# Nanobody design against an iron-sulphur cluster biosynthesis protein

The target is an iron-sulphur cluster biosynthesis protein from Thermoactinomycetaceae.

Target sequence: MSIKIHIDDQAAEALLEKRPEESAALRLAVMNEGCGCGGDIWFEMNWDLPQVDDLQIEEAGVRIILDLKSQEYLEKELFLHYTPEKDAFSLKSRNQIYLHHIHL

Starting nanobody (numbered sequentially, like the target): QVQLVESGGGVVQPGRSLRLSCAASGSVSSINEMGWYRQAPGKQRELVASIIIKFAGKNYADSVKGRFTISRDNSKNTMYLQMNSLKPEDTAVYYCYAAINRDDPDSDDFLNEYWGQGTQVTVSS

In silico complex, binder last:
Amino acid sequence: MSIKIHIDDQAAEALLEKRPEESAALRLAVMNEGCGCGGDIWFEMNWDLPQVDDLQIEEAGVRIILDLKSQEYLEKELFLHYTPEKDAFSLKSRNQIYLHHIHL
Amino acid sequence: QVQLVESGGGVVQPGRSLRLSCAASGSVSSINEMGWYRQAPGKQRELVASIIIKFAGKNYADSVKGRFTISRDNSKNTMYLQMNSLKPEDTAVYYCYAAINRDDPDSDDFLNEYWGQGTQVTVSS
């Protein structure tokens, strides 16, 4: 039922190094254009402060947060990867890419 | 496997526009992301713009935001880069790429990437 996010060692290390403060968590958010009636959607990933209704996932010392709406758009098994050469993160499942070329 | 063919490059004056096209063939239903990189002489290849196929997510390099627009025509499996207000700094070989998701999360190589041959864009008076 809950979302599993696999974070490789390089990604975990980079996230902890880049975290702006100890209370910050990594927010995954669904975004849309228009009234929210089925238009284009995309995802964003950035630092934010936890809110009371957030789902919190902790993996490899990294805290990840999602609001209730965003959980509905994500698959149950996700992989968070970091490419040091590009200083960039990606988020994918076994089926599709959610985010690529993300700089934090 | 995916084959990518770029077109639309050329020589233009500063301030003019060009539109690059990238036609994809082969296993096109497997493509998760398409985009453009560029490489100027003596510099590293850099991301220009990308689009995630299933979602409306687009990324642009800071140097091109507001001037370049990436788009895709699903019916023709063709991606475009509209390049407006071109500057001499935009001179480079532009490469189309496509990324396909790997089904091996432990691999050093997170995605399978396919590249076109490149098309030259030269901005000079």

All structures and binding effects here are computed predictions, which may be plausible but have not been measured.

## CDR1 and CDR2 along the target's edge

The first mutant was E33N+F55I+A56G. In CDR1, Glu33 had hydrogen-bonded to the target's His100 and His101. In CDR2, Phe55 had rested on target Ile41, Phe43, Gln96 and Tyr98, while Ala56 touched Asp40 and paired backbones with Ile41. The mutant was a poorer predicted binder and could not be placed reliably. Losing the charge, losing the ring or loosening the backbone could each have contributed.

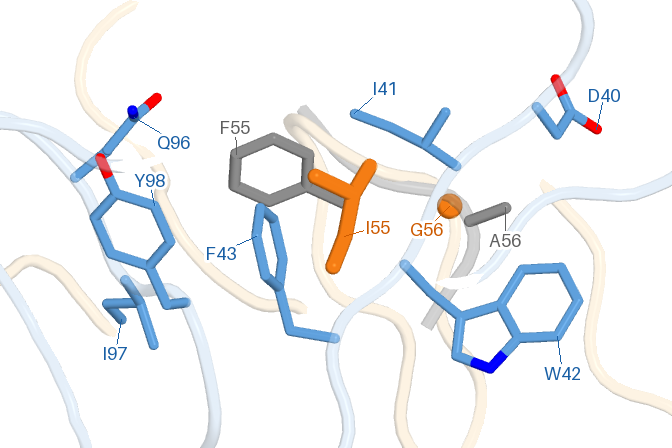
F55I and A56G laid onto the earlier pose near target Asp40, Ile41, Phe43 and Tyr98, with old side chains gray, new ones orange and target residues blue. Throughout, dashed lines are the polar contacts of just the one model drawn; a bond that most other predictions lack is treated as absent in the text.

## CDR3 position 101 and the target's histidines

In I52L+Y97H+N101L, CDR2's Ile52 had touched target Ile97 and Leu99, and CDR3's Tyr97 had hydrogen-bonded to target His101. Binder Asn101 had bonded to target Lys92 and the backbone of Ser93 and Arg94. The mutant was superior by the score and became the baseline. Leu52 contacted target Ile97 and Tyr98, binder His97 made no lasting contact, and Leu101 lay against target Asn95, Gln96 and Ile97. CDR3's Pro105 also gained backbone hydrogen bonds to target His81 and Lys92. This mutant alone could not apportion the credit.

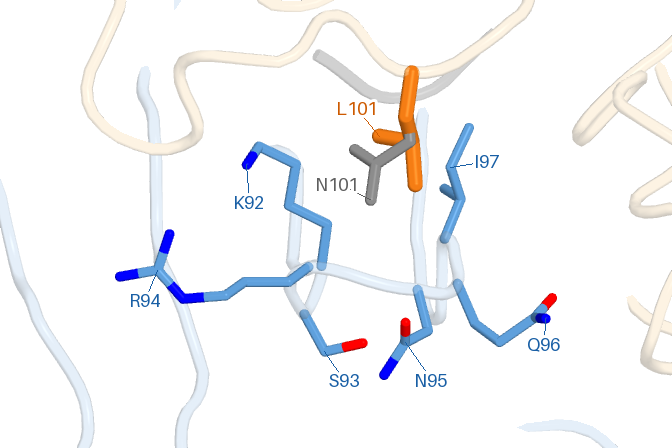
N101L beside the target segment from Lys92 to Ile97.

L101N reversed one of those changes, removing the leucine from target Asn95, Gln96 and Ile97. The predicted effect was strongly negative. Asparagine recovered its old hydrogen bonds, but Pro105 lost its new ones and Glu33 lost its bond to target His100. Leucine therefore mattered in this background, probably because nonpolar packing here suited the surrounding contacts better.

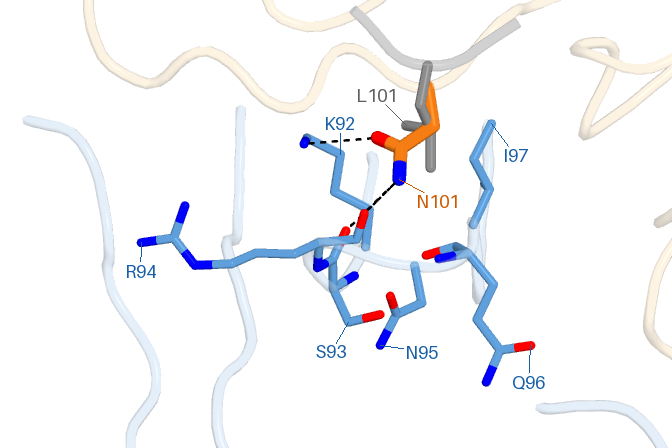
L101N near target Lys92, Ser93, Arg94 and Ile97.

N59F replaced a CDR2 asparagine that lay against target His101. It was predicted to improve binding and was carried forward. Phe59 touched the same histidine, so the likely benefit was a broader, flatter surface against the imidazole ring.

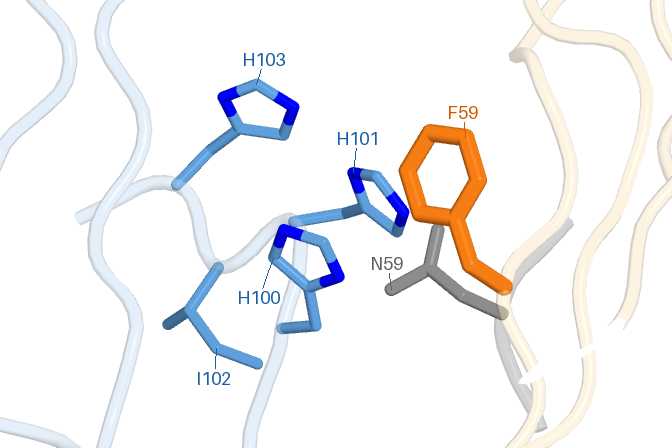
N59F with target His100, His101 and His103.

E33N+F55I+L101N altered Glu33, bonded to target His100 and His101; Phe55, on Ile41, Phe43 and Tyr98; and Leu101, on Lys92 and Asn95 to Ile97. It was far inferior by the score, with no dependable pose. L101N had already been costly alone, so the shares of the other changes remained unknown.

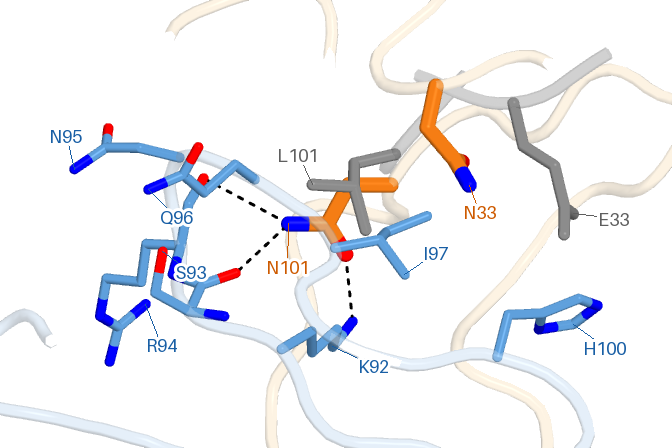
L101N and E33N near target Lys92, Ile97 and His100.

## The loops around target Lys92 and Ile97

F110T removed a CDR3 ring that leaned on target Lys92. Predicted binding was essentially unchanged, and the baseline stayed. Thr110 only grazed the lysine, suggesting that phenylalanine had contributed little.

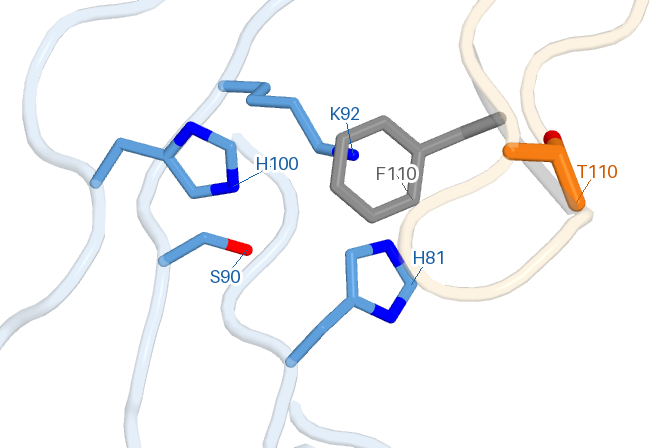
F110T near target His81, Ser90, Lys92 and His100.

N32I changed a CDR1 asparagine that touched target Ile97 and hydrogen-bonded to the backbone of Asn95. The mutant was a much poorer predicted binder. Ile32 still reached target Ile97, but the hydrogen bond vanished and Leu101 lost its own contact with Ile97. A branched, nonpolar side chain probably disturbed this shared site.

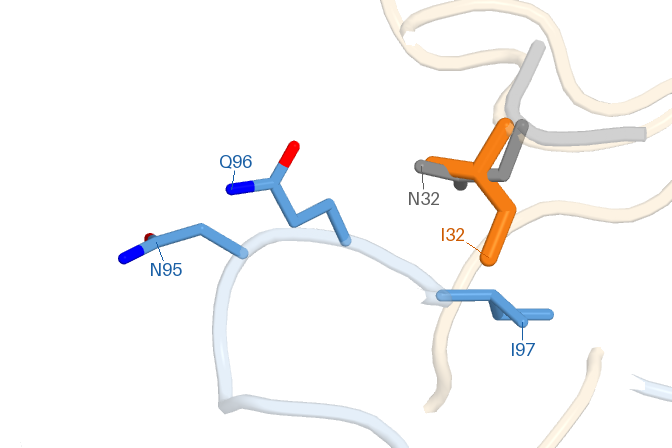
N32I beside target Asn95, Gln96 and Ile97.

Next came A56L+S107L+F110N. Ala56 had sat against target Asp40 and paired with the Ile41 backbone, CDR3's Ser107 had brushed His81, and Phe110 had touched Lys92. The combination was predicted to impair binding severely, and its placement was uncertain. Since position 110 had tolerated a small polar residue, crowding at the backbone pairing was a plausible but unisolated cause.

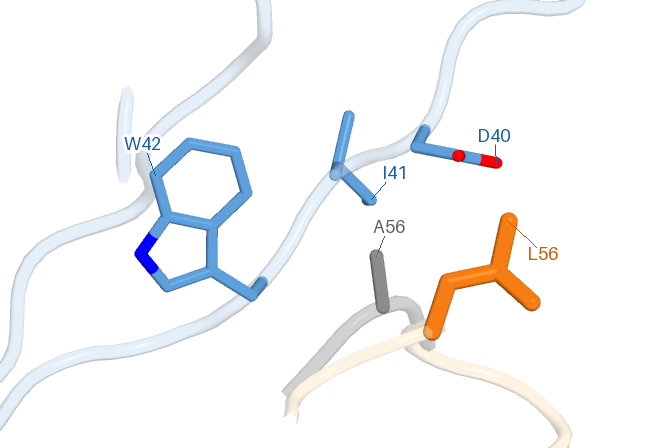
A56L laid onto the earlier pose beside target Asp40, Ile41 and Trp42.

L52W+G57R+P105L enlarged Leu52, which touched target Ile97; CDR2's Gly57, which skimmed Trp42; and Pro105, which rested on Phe79 with backbone bonds to His81 and Lys92. The predicted effect was sharply negative, and no credible pose emerged. CDR2 may have lacked room, or CDR3 may have needed proline's rigidity.

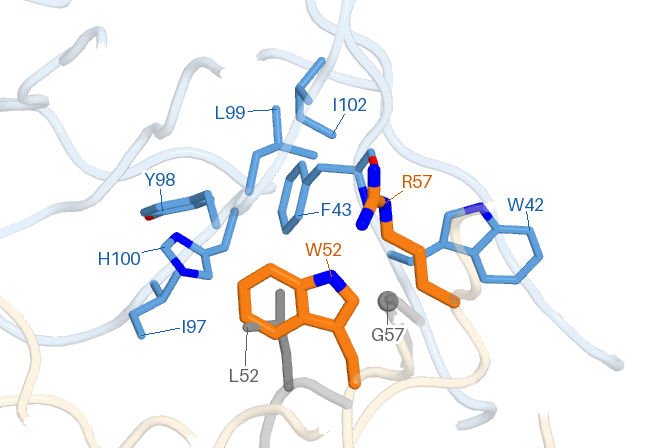
L52W and G57R near target Trp42, Phe43, Ile97 and Tyr98.

F55L+L101S+S107V changed the ring on target Ile41, Phe43 and Tyr98, the leucine on Lys92 and Asn95 to Ile97, and the serine near His81. It was far inferior by the score and had no trustworthy pose. Shrinking both hydrophobic side chains probably removed too much packing.

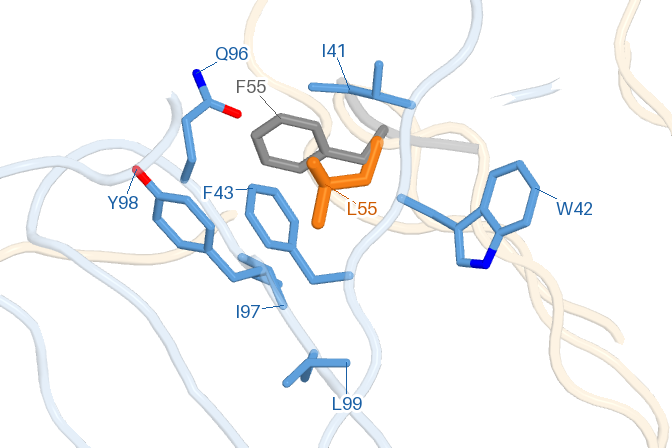
F55L laid onto the earlier pose among target Ile41, Phe43 and Tyr98.

## The CDR3 rim and the neighbouring core

D108K reversed the charge of a CDR3 aspartate close to the target's like-charged Asp8. The predicted effect was neutral, so it was not kept. Lys108 made only a glancing contact with target Gln10. The apparent repulsion probably cost little, as is common where water screens charges.

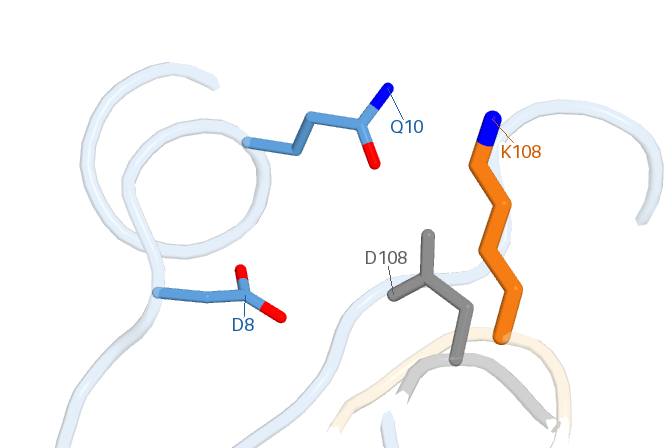
D108K near target Asp8 and Gln10.

N32L+E33L+P105W replaced Asn32, on target Asn95 and Ile97; Glu33, bonded to His100 and His101; and Pro105, on Phe79 and bonded to His81 and Lys92. The result was a far poorer predicted binder. Leu32 touched target Gln96 and Ile97, Leu33 touched Ile97 and His100, and Trp105 touched Phe79 and Arg94. However, the hydrogen bonds at all three positions disappeared, as did Leu101's contact with target Ile97. The added nonpolar surface apparently could not compensate.

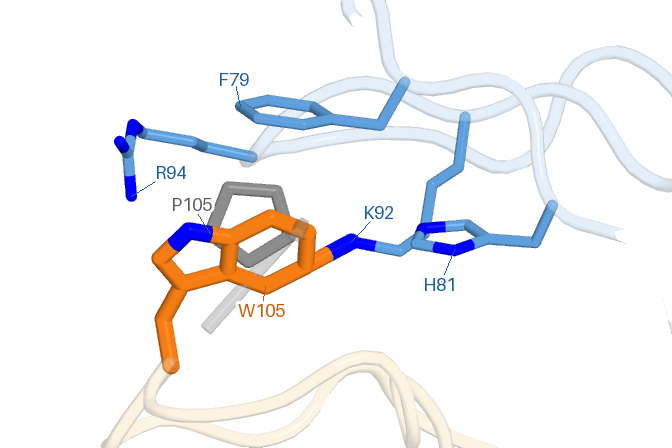
P105W near target Phe79, His81, Lys92 and Arg94, with the old binder laid onto the new pose.

L111I altered a CDR3 leucine in only faint contact with target Ile97 and His100. It was predicted to impair binding greatly. Ile111 pressed more closely on both, but the pose moved: Glu33 left target His100, and Asn32 switched its backbone partner from Asn95 to Ile97. Branching nearer the backbone may have pushed the binder out of its preferred position.

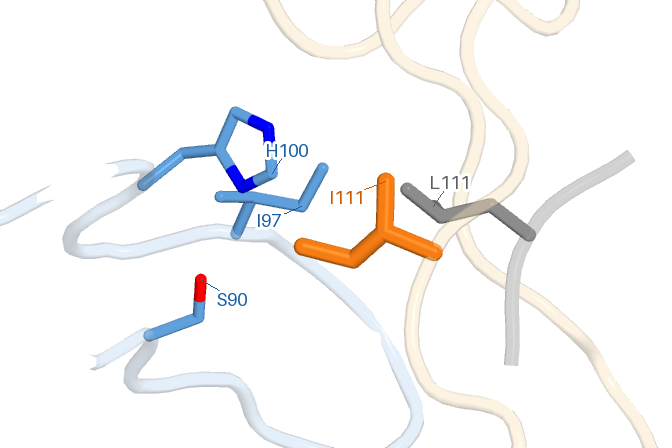
L111I with target Ser90, Ile97 and His100.

S50G trimmed a CDR2 serine that hardly reached target His101. This mutant was much inferior by the score. Gly50 had no persistent target contact, the binder shifted, and again Glu33 lost target His100 and Asn32 lost Asn95. Serine probably supported the binder's own structure, since its direct contact explained little.

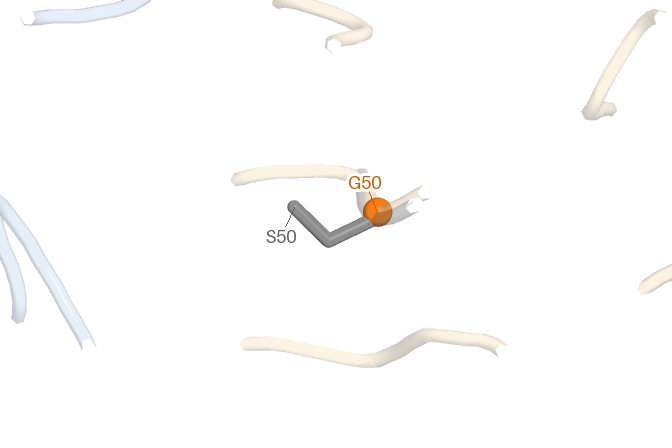
S50G with the old binder laid onto the new pose and no target residue close enough to draw.

## CDR3 across the target's strands and loop

K54T+D106V+F110D changed CDR2's Lys54, against target Gln96; CDR3's Asp106, just reaching Phe79 and His81; and Phe110, on Lys92. It was level with the baseline by the score and was not adopted. Thr54 retained target Gln96, Val106 settled on Phe79, and Asp110 scarcely met Lys92. Binder Asp109 gained contact with target His81 and hydrogen bonds to Thr83 and Ser90. These positions seemed tolerant, although gains and losses could have cancelled.

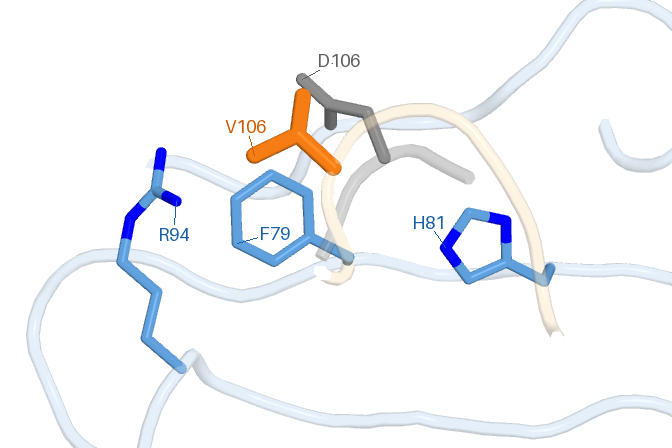
D106V near target Phe79, His81 and Arg94.

L101F put a ring where leucine had contacted target Lys92, Asn95, Gln96 and Ile97. The predicted effect was heavily negative. Phe101 touched target Ile97 and His100 instead, and Asn32 lost its bond to the Asn95 backbone. Together with the asparagine result, this suggested that the site needed leucine's size and shape as well as its hydrophobicity.

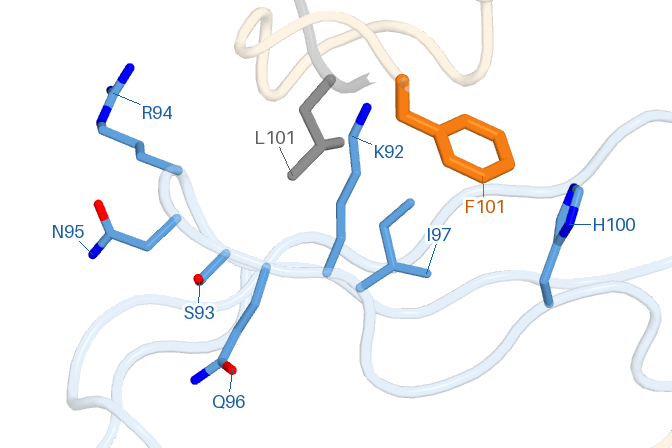
L101F with target Lys92 to Ile97 and His100.

F55L+L101T+S107E again changed Phe55 on target Ile41, Phe43 and Tyr98, Leu101 on Lys92 and Asn95 to Ile97, and Ser107 near His81. It was a much poorer predicted binder, without a reliable pose. Reduced packing at positions 55 and 101 was again a likely reason, though the new charge could also have mattered.

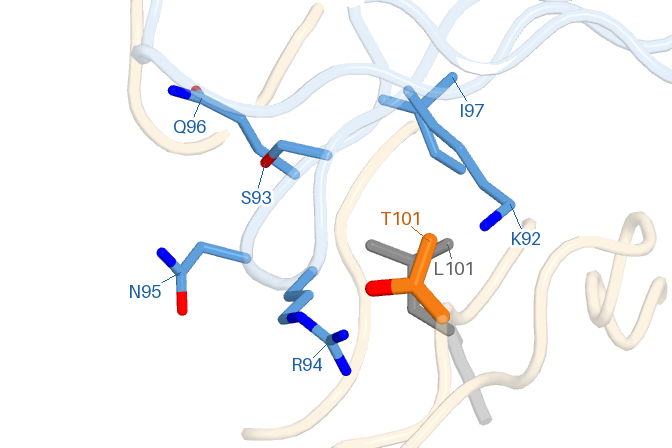
L101T beside the target segment from Lys92 to Ile97.

F110W enlarged the ring that leaned on target Lys92. It was predicted to improve binding and became the baseline. Trp110 spanned target Ser90, Lys92, Ile97 and His100, while Phe59 gained contact with His103. The indole probably covered surface that phenylalanine could not reach, which would also explain why shrinking that residue had cost so little.

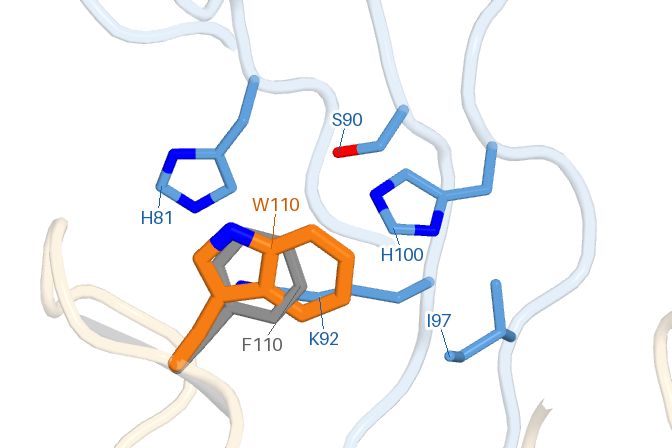
F110W among target Ser90, Lys92, Ile97 and His100.

N32D+E33S+L111M changed Asn32, now only resting on target Ile97; Glu33, bonded to His100 and His101; and Leu111, lightly touching Ile97 and His100. It was far inferior by the score and could not be positioned with confidence. Serine was probably too short to replace glutamate, but the other two positions had also been sensitive to single changes.

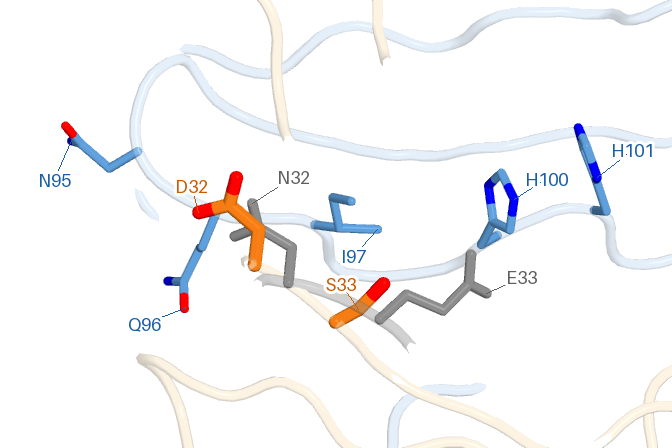
E33S and N32D near target Asn95, Ile97, His100 and His101.

## What this target wants from a binder

The best design carried I52L+N59F+Y97H+N101L+F110W. It was a far better predicted binder than the starting nanobody, with a confidently modelled interface.

Its sequence was: QVQLVESGGGVVQPGRSLRLSCAASGSVSSINEMGWYRQAPGKQRELVASILIKFAGKFYADSVKGRFTISRDNSKNTMYLQMNSLKPEDTAVYYCHAAILRDDPDSDDWLNEYWGQGTQVTVSS

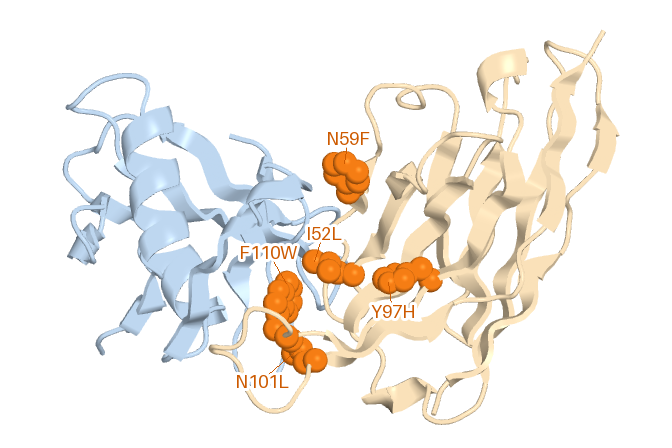
The whole final complex, with the target pale blue, the binder pale orange and side chains that differ from the start as orange spheres.

The predictions favored well-fitted packing along the target's stretch from Ser90 to His103. The clearest evidence was for leucine at binder position 101 against target Asn95 to Ile97, phenylalanine at 59 against His101 and His103, and tryptophan at 110 reaching from Ser90 and Lys92 to Ile97 and His100. Leu52 and His97 were carried along but never tested separately.

The predictions also favored keeping Glu33 bonded to the target's histidines, Phe55 on its Ile41, Phe43 and Tyr98, a small Ala56 at the backbone pairing, and Pro105 on its Phe79. These were only changed in combinations, so their individual importance was less certain. Single changes supported keeping Asn32, Ser50 and Leu111, even though the last two hardly touched the target.

The changes to avoid, by these predictions, were polar or aromatic replacements at 101, isoleucine at 32 or 111, and glycine at 50. Reversing the charge at 108 made little difference, and extra contacts offered no predicted benefit when they displaced the binder's existing ones.